# Designing a nanobody against an Asp23/Gls24 family protein

A tyrosine on a loop, flanked by helices, was the landmark of this site. The target was an Asp23/Gls24 family envelope stress response protein from the Terrabacteria group, possibly a single domain of it, and the binder was a nanobody.

Target sequence: MSLRTSNKYGKISITDDAVAMVCSQVASECYGVVELVSRRLSDNLNRVWGKAQYGKGIKIATVDNLMFIEVFVILKHGVNIEAVKESIKECIIYTAQTFTGMRVKHCNVNVVGIRV

Starting nanobody: QVQLVESGGGSVQAGGSLRLSCAASGQLSSNPDFGWFRQAPGKEREGVAALSRFFGRAYYADSVKGRFTVSLDNAKNTVYLQMNSLKPEDTALYYCAALQRISPGSLRAEYYDYWGQGTQVTVSA

A model of the two together, with the target as the first chain:
Amino acid sequence: MSLRTSNKYGKISITDDAVAMVCSQVASECYGVVELVSRRLSDNLNRVWGKAQYGKGIKIATVDNLMFIEVFVILKHGVNIEAVKESIKECIIYTAQTFTGMRVKHCNVNVVGIRV
Amino acid sequence: QVQLVESGGGSVQAGGSLRLSCAASGQLSSNPDFGWFRQAPGKEREGVAALSRFFGRAYYADSVKGRFTVSLDNAKNTVYLQMNSLKPEDTALYYCAALQRISPGSLRAEYYDYWGQGTQVTVSA
């Protein structure tokens, strides 16, 4: 259950933002990753999403102590894309679970580009 | 930017043990991966062991599982390969390799950016 006191509210909100930031930093250091790309919502959709948690290239939602994570990356040309996606997913799951103590129910790595 | 220097190779009889060392120096990242590879004459280079510093996990080729152990001395930035119950087929030039990126560890040579000069291990029957 999330707590909503000013310190605990800040801690819970900061923890979600902190998870996204830590995951973003880890992903940027993963083999094959050139860049993380923040997914841009159109101005028409920004109000609909409301509570999206954003680190650069990371989207996290938490439901009932389960985390759902989407990762958006540009990969280096020439890598084995499937192997690198699996490696990034493993790194992100490990980081998020270690940092929060919560389980990751879903983690998907979206390759939005390839760069030389 | 990263230099790897292997040592500890030599000749030993079958059933014996050796410990290889790989001293890493230069501009190391916070969480490099390390790998040990070997190449026998006339054969392709093959991965022997890998260590992911970030995850603290080790991986081994099936041919060496249970006989070889990879470890890291963080204070000295030195990677070790303890080789026990050596066999003649373990005879090869052994290389240390490093990846300056986070990964769960890999026995695939193309993952590694930096390589040592190699140290010879010879196991006689």
């Amino acid at each position: 259950m999330s707590l909503r006191t000013s310190n605990k509210y800040g801690k819970i909100s900061i923890t979600d933002d902190a998870v996204a930031m830590v995951c973003s930093q880890v992903a940027s250091e993963c083999y094959g990753v050139v860049e993380l790309v923040s997914r841009r919502l159109s101005d028409n959709l920004n109000r609909v999403w409301g509570k999206a948690q954003y680190g650069k290239g990371i989207k996290i939602a938490t439901v009932d102590n389960l985390m759902f994570i989407e990762v958006f990356v540009i990969l280096k040309h020439g890598v084995n894309i499937e192997a690198v996606k699996e490696s990034i997913k493993e790194c992100i799951i490990y980081t998020a679970q270690t940092f929060t103590g919560m389980r990751v129910k879903h983690c998907n790595v979206n390759v939005v580009g390839i760069r030389v | 930017q990263v230099q790897l220097v292997e040592s500890g190779g030599g000749s030993v009889q079958a059933g014996g043990s050796l410990r290889l060392s790989c001293a890493a120096s230069g501009q190391l990242s916070s969480n490099p991966d390390f790998g040990w590879f070997r190449q026998a004459p006339g054969k392709e280079r093959e991965g022997v062991a890998a260590l992911s510093r970030f995850f603290g996990r080790a991986y081994y080729a099936d041919s060496v599982k249970g006989r070889f152990t990879v470890s890291l001395d963080n204070a000295k930035n030195t990677v070790y390969l303890q080789m026990n119950s050596l066999k003649p087929e373990d005879t090869a030039l052994y290389y240390c390799a490093a990846l300056q990126r986070i990964s769960p560890g890999s026995l695939r040579a193309e993952y590694y950016d930096y390589w040592g000069q190699g140290t010879q291990v010879t196991v006689s029957a």

All structures and binding effects here were computed, and none was measured. Numbering runs sequentially along each chain, without an antibody scheme.

The starting design was the first lead. Its CDR3 lay against the target's E29, C30 and Y31, while its CDR2 met target V26 and the helix carrying E90, C91 and Y94. Every mutation below was made in the nanobody.

## 1. R101H/Y111L

In CDR3, R101 hydrogen-bonded to the backbone of target S28 and rested on C30 and Y31, while Y111 also touched Y31. In the prediction, R101H/Y111L seemed to diminish affinity. The mutant could not be placed reliably on the target, and neither mutation could be blamed alone.

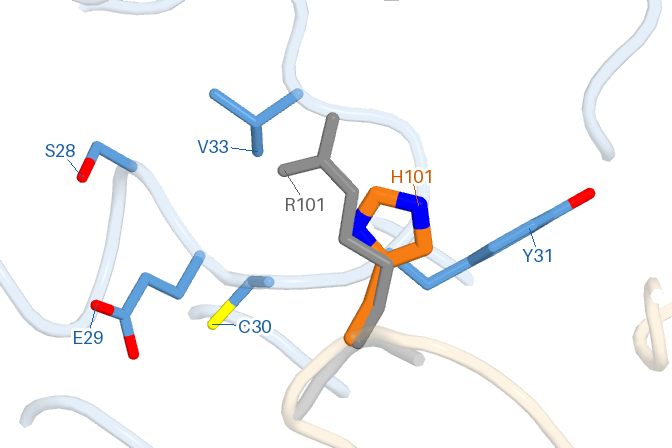
R101H beside target residues S28 to Y31 and V33, with the old side chain gray, the new one orange and the target blue. The close-ups each come from a single predicted structure, whose polar contacts are dashed; the text goes by what most predictions agree on, which may be fewer bonds.

## 2. R101K

R101K changed only the arginine that reached the backbone of target S28. When assessed, the mutant was predicted to perform like the current lead, which stayed in place. Lysine lost the hydrogen bond but lay along target E29, C30 and Y31, suggesting that a long, positive side chain mattered more than that particular bond.

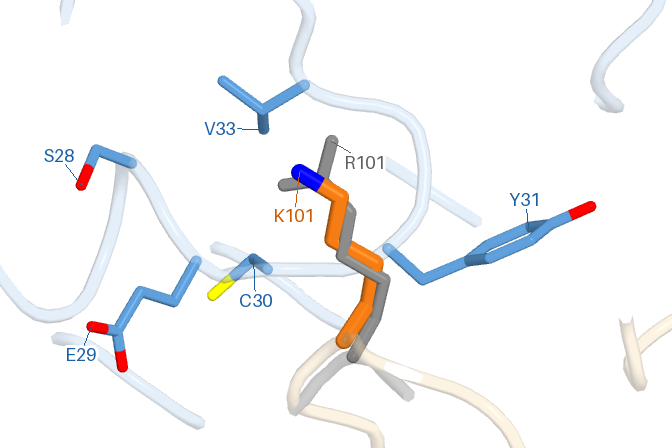
R101K with target residues S28 to Y31 and V33.

## 3. R57N

R57, in CDR2, formed a salt bridge with target E90. The computed call for R57N was that binding went down. No dependable binding position emerged. Asparagine is shorter and neutral, so the lost charge pair probably mattered in this design.

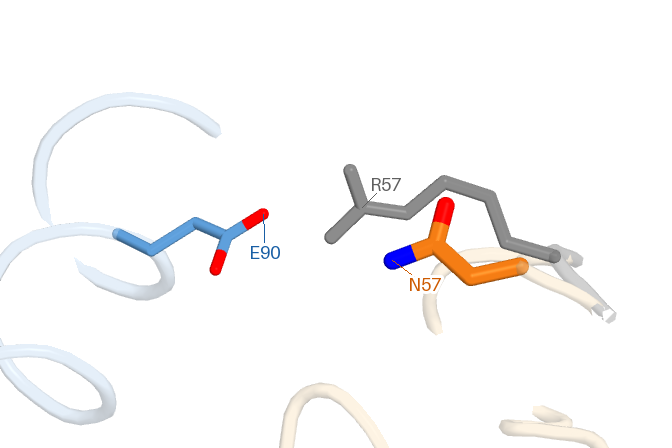
R57N, laid onto the earlier design's pose, with target E90.

## 4. I102S

I102, in CDR3, pressed against target E29 and C30 and made backbone-to-backbone hydrogen bonds with E29 and Y31. With I102S, predicted affinity fell. The mutant's placement was uncertain. Serine has the same backbone groups, so the likely loss was isoleucine's hydrophobic bulk and shape.

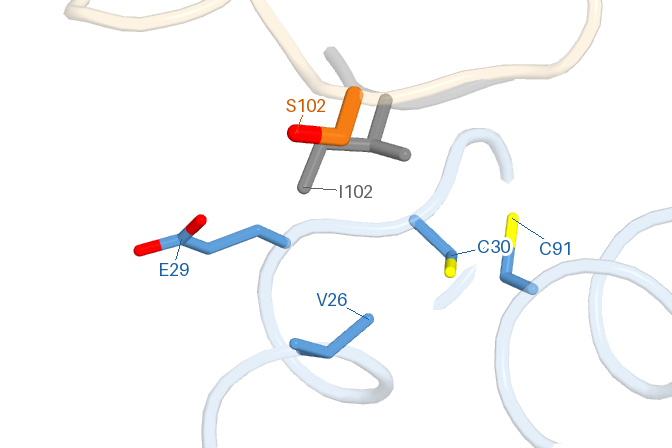
I102S, laid onto the earlier design's pose, with target V26, E29, C30 and C91.

## 5. R101P

R101P put proline in place of the arginine lying across target C30 and Y31. It seemed to weaken modelled binding, and no clear binding arrangement was found. Unlike lysine, proline offers neither reach nor charge, and its ring may also have distorted CDR3.

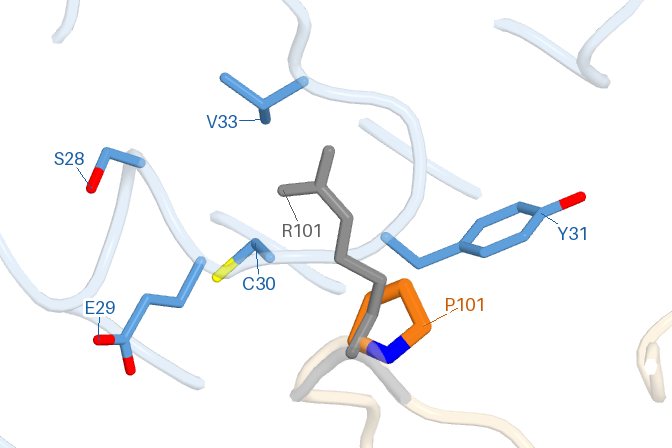
R101P with target residues S28 to Y31 and V33.

## 6. Y111S

Y111S replaced the aromatic ring that leaned on target Y31. The mutant was predicted to underperform the current lead. Its position on the target was unresolved, perhaps because small, polar serine offered Y31 too little nonpolar surface.

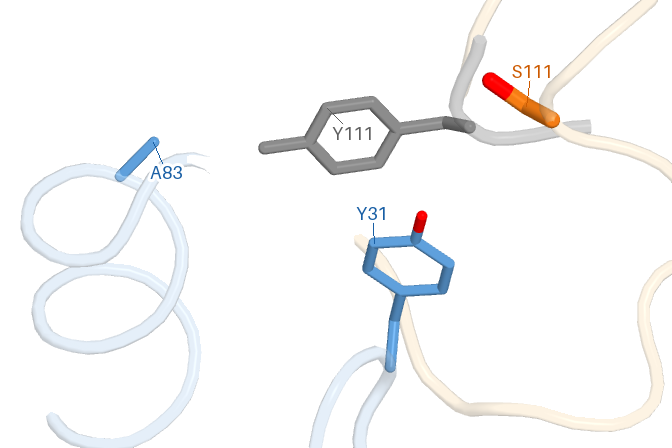
Y111S with target Y31 and A83.

## 7. F55L

F55, in CDR2, sat against target E90, C91 and Y94. For F55L, the prediction was that binding went up sharply, and this mutant became the current lead. Leucine kept E90 and Y94 but gave up C91. Meanwhile, the binder's I102 and P104 gained contact with C91, and R101 with E29. The smaller hydrophobic side chain may have let CDR3 settle closer.

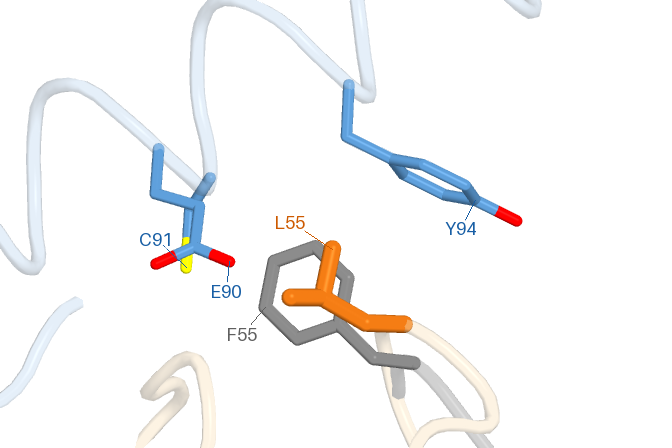
F55L with target E90, C91 and Y94.

## 8. Y111V

In the current lead, Y111 touched target Y31 and also hydrogen-bonded to S87. Once Y111V was introduced, computed affinity rose, and the mutation was carried forward with F55L. Valine kept the Y31 contact without the hydrogen bond. Together with the earlier serine result, this suggested that the position favored a compact nonpolar group and needed no ring.

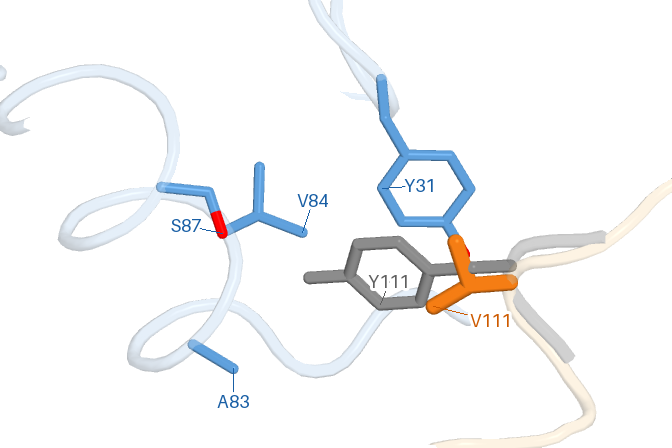
Y111V with target Y31, A83, V84 and S87.

## 9. S103T

S103, in CDR3, only grazed target Y31 and C91. S103T seemed to lower predicted affinity and was not kept. Threonine made fuller contact with Y31, but the binder's R101 lost a hydrogen bond to the backbone of target E29. The added methyl group may have nudged the loop out of line.

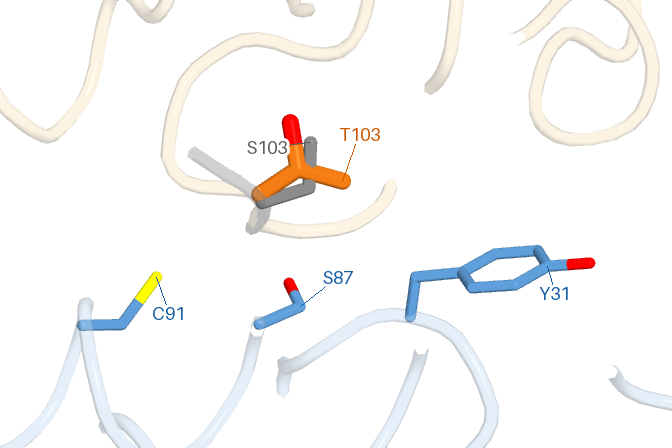
S103T with target Y31, S87 and C91.

## 10. I102M

By now I102 nestled among target V26, E29, C30 and C91, with its backbone bonds intact. I102M was predicted to perform far below the current lead, and it yielded no trustworthy complex. Methionine is hydrophobic but longer and unbranched, so this spot probably selected for shape as well as nonpolar character.

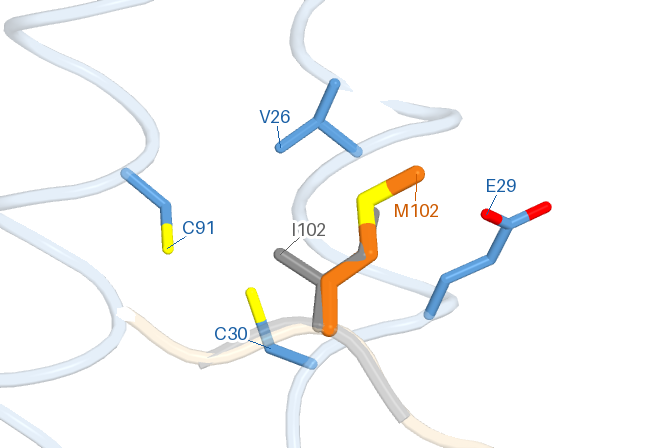
I102M with target V26, E29, C30 and C91.

## 11. S103D/P104A

S103 lightly brushed target Y31 and C91, and its neighbor P104 lay against S87, E90 and C91. The computed verdict on S103D/P104A was that binding went up, and both mutations joined the current lead.

D103 rested on Y31 and hydrogen-bonded to S87. A104 stayed against S87 and E90, and its backbone also bonded to S87; alanine has the amide hydrogen that proline lacks. These bonds plausibly outweighed the loss of the binder's L55 contact and R57 salt bridge with target E90, although the credit could not be divided between the mutations.

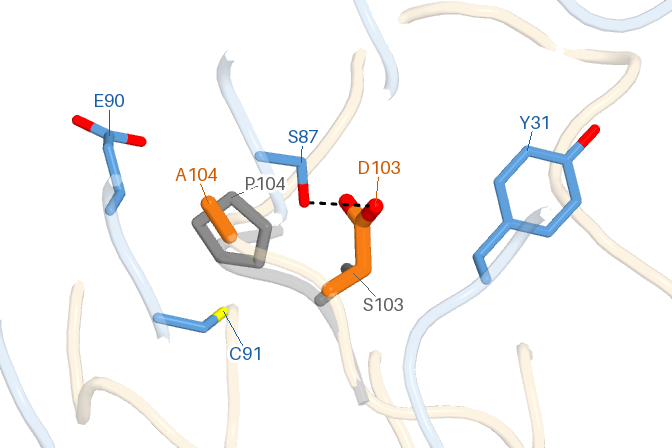
S103D/P104A with target Y31, S87, E90 and C91.

## 12. D103L

D103L replaced the aspartate that touched target Y31 and bonded to S87. Modelled affinity fell, so aspartate was retained. Leucine kept the Y31 contact but could not bond to S87, and the return of the L55 and R57 contacts with target E90 did not compensate. As with threonine, touching Y31 was apparently not enough, and the bond to S87 looked valuable.

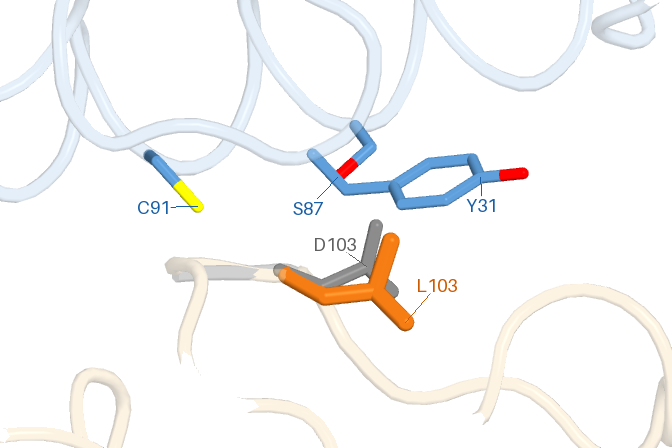
D103L with target Y31, S87 and C91.

## 13. F54N

F54, in CDR2, covered target V26, C91 and Y94. In the prediction, F54N seemed to reduce affinity severely. The mutant found no well-defined seat on the target, probably because a small polar amide was a poor partner for this largely nonpolar patch.

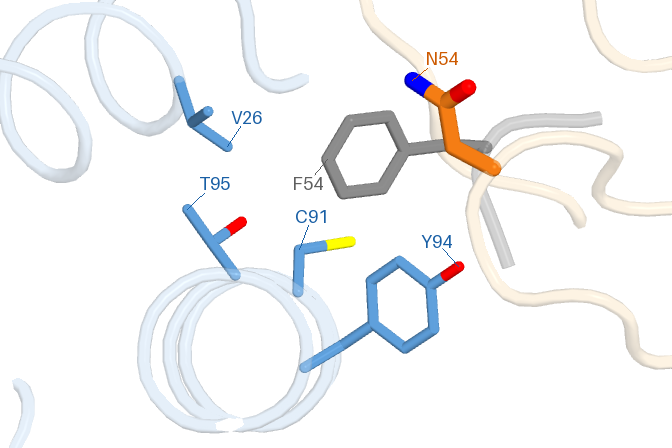
F54N, laid onto the earlier design's pose, with target V26, C91, Y94 and T95.

## 14. R108Y

R108, in CDR3, made only glancing contact with target N80 and A83. R108Y was predicted to fall far short of the current lead. Tyrosine made no persistent contact with the target, while the binder's R57 regained its salt bridge to E90. These contacts did not explain so large a loss.

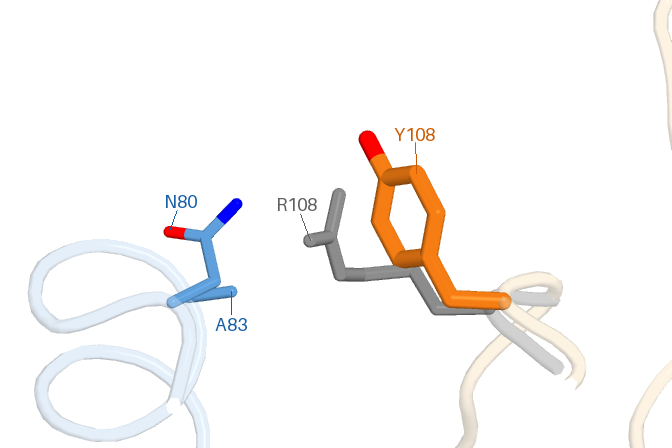
R108Y with target N80 and A83.

## 15. L55P/I102P

L55 now lay against target C91 and Y94, while I102 contacted V26, E29, C30 and C91 and paired with the backbone of E29 and Y31. The computed call for L55P/I102P was that binding went steeply down, and no credible complex emerged. Proline at 102 cannot donate a backbone hydrogen bond, a plausible cause, but L55P may have contributed too.

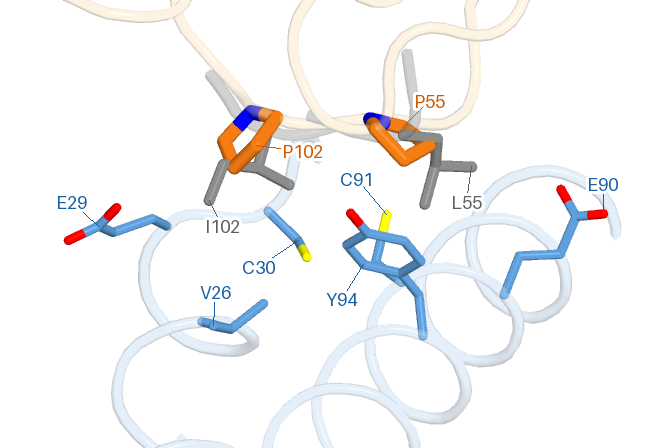
L55P/I102P, laid onto the earlier design's pose, with target V26, E29, C30, E90, C91 and Y94.

## The final design

The best design was mutant 11, carrying F55L/S103D/P104A/Y111V. It was predicted to bind far better than the starting nanobody, and its interface was modelled with confidence.

Final nanobody: QVQLVESGGGSVQAGGSLRLSCAASGQLSSNPDFGWFRQAPGKEREGVAALSRFLGRAYYADSVKGRFTVSLDNAKNTVYLQMNSLKPEDTALYYCAALQRIDAGSLRAEVYDYWGQGTQVTVSA

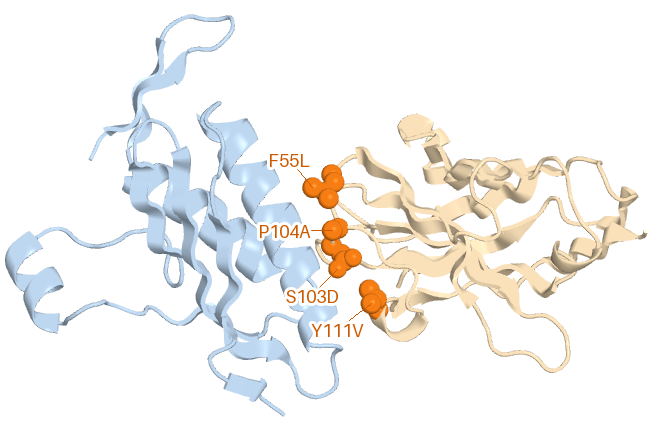
The final complex, with the target pale blue, the binder pale orange and the side chains that differ from the start as orange spheres.

## What the predictions favored

On the binder, CDR3 gripped the target's loop. The predictions favored a long, positive side chain at 101, where arginine ultimately bonded to the backbone of target S28, E29, C30 and V33. At 102 they favored isoleucine, combining a close fit with backbone pairing. The binder's L99 and compact, nonpolar V111 lay against target Y31, while D103 and A104 together supplied hydrogen bonds to target S87.

In CDR2, the predictions favored aromatic F54 beside the smaller L55, covering target V26, C91 and Y94. The R57 salt bridge to target E90 seemed useful early but was absent from the best design.

The predictions argued against small polar residues at binder positions 54, 102 and 111, proline at 101, methionine at 102, and threonine or leucine at 103. They also favored keeping arginine over asparagine at 57 and over tyrosine at 108, even though R108 scarcely reached the target.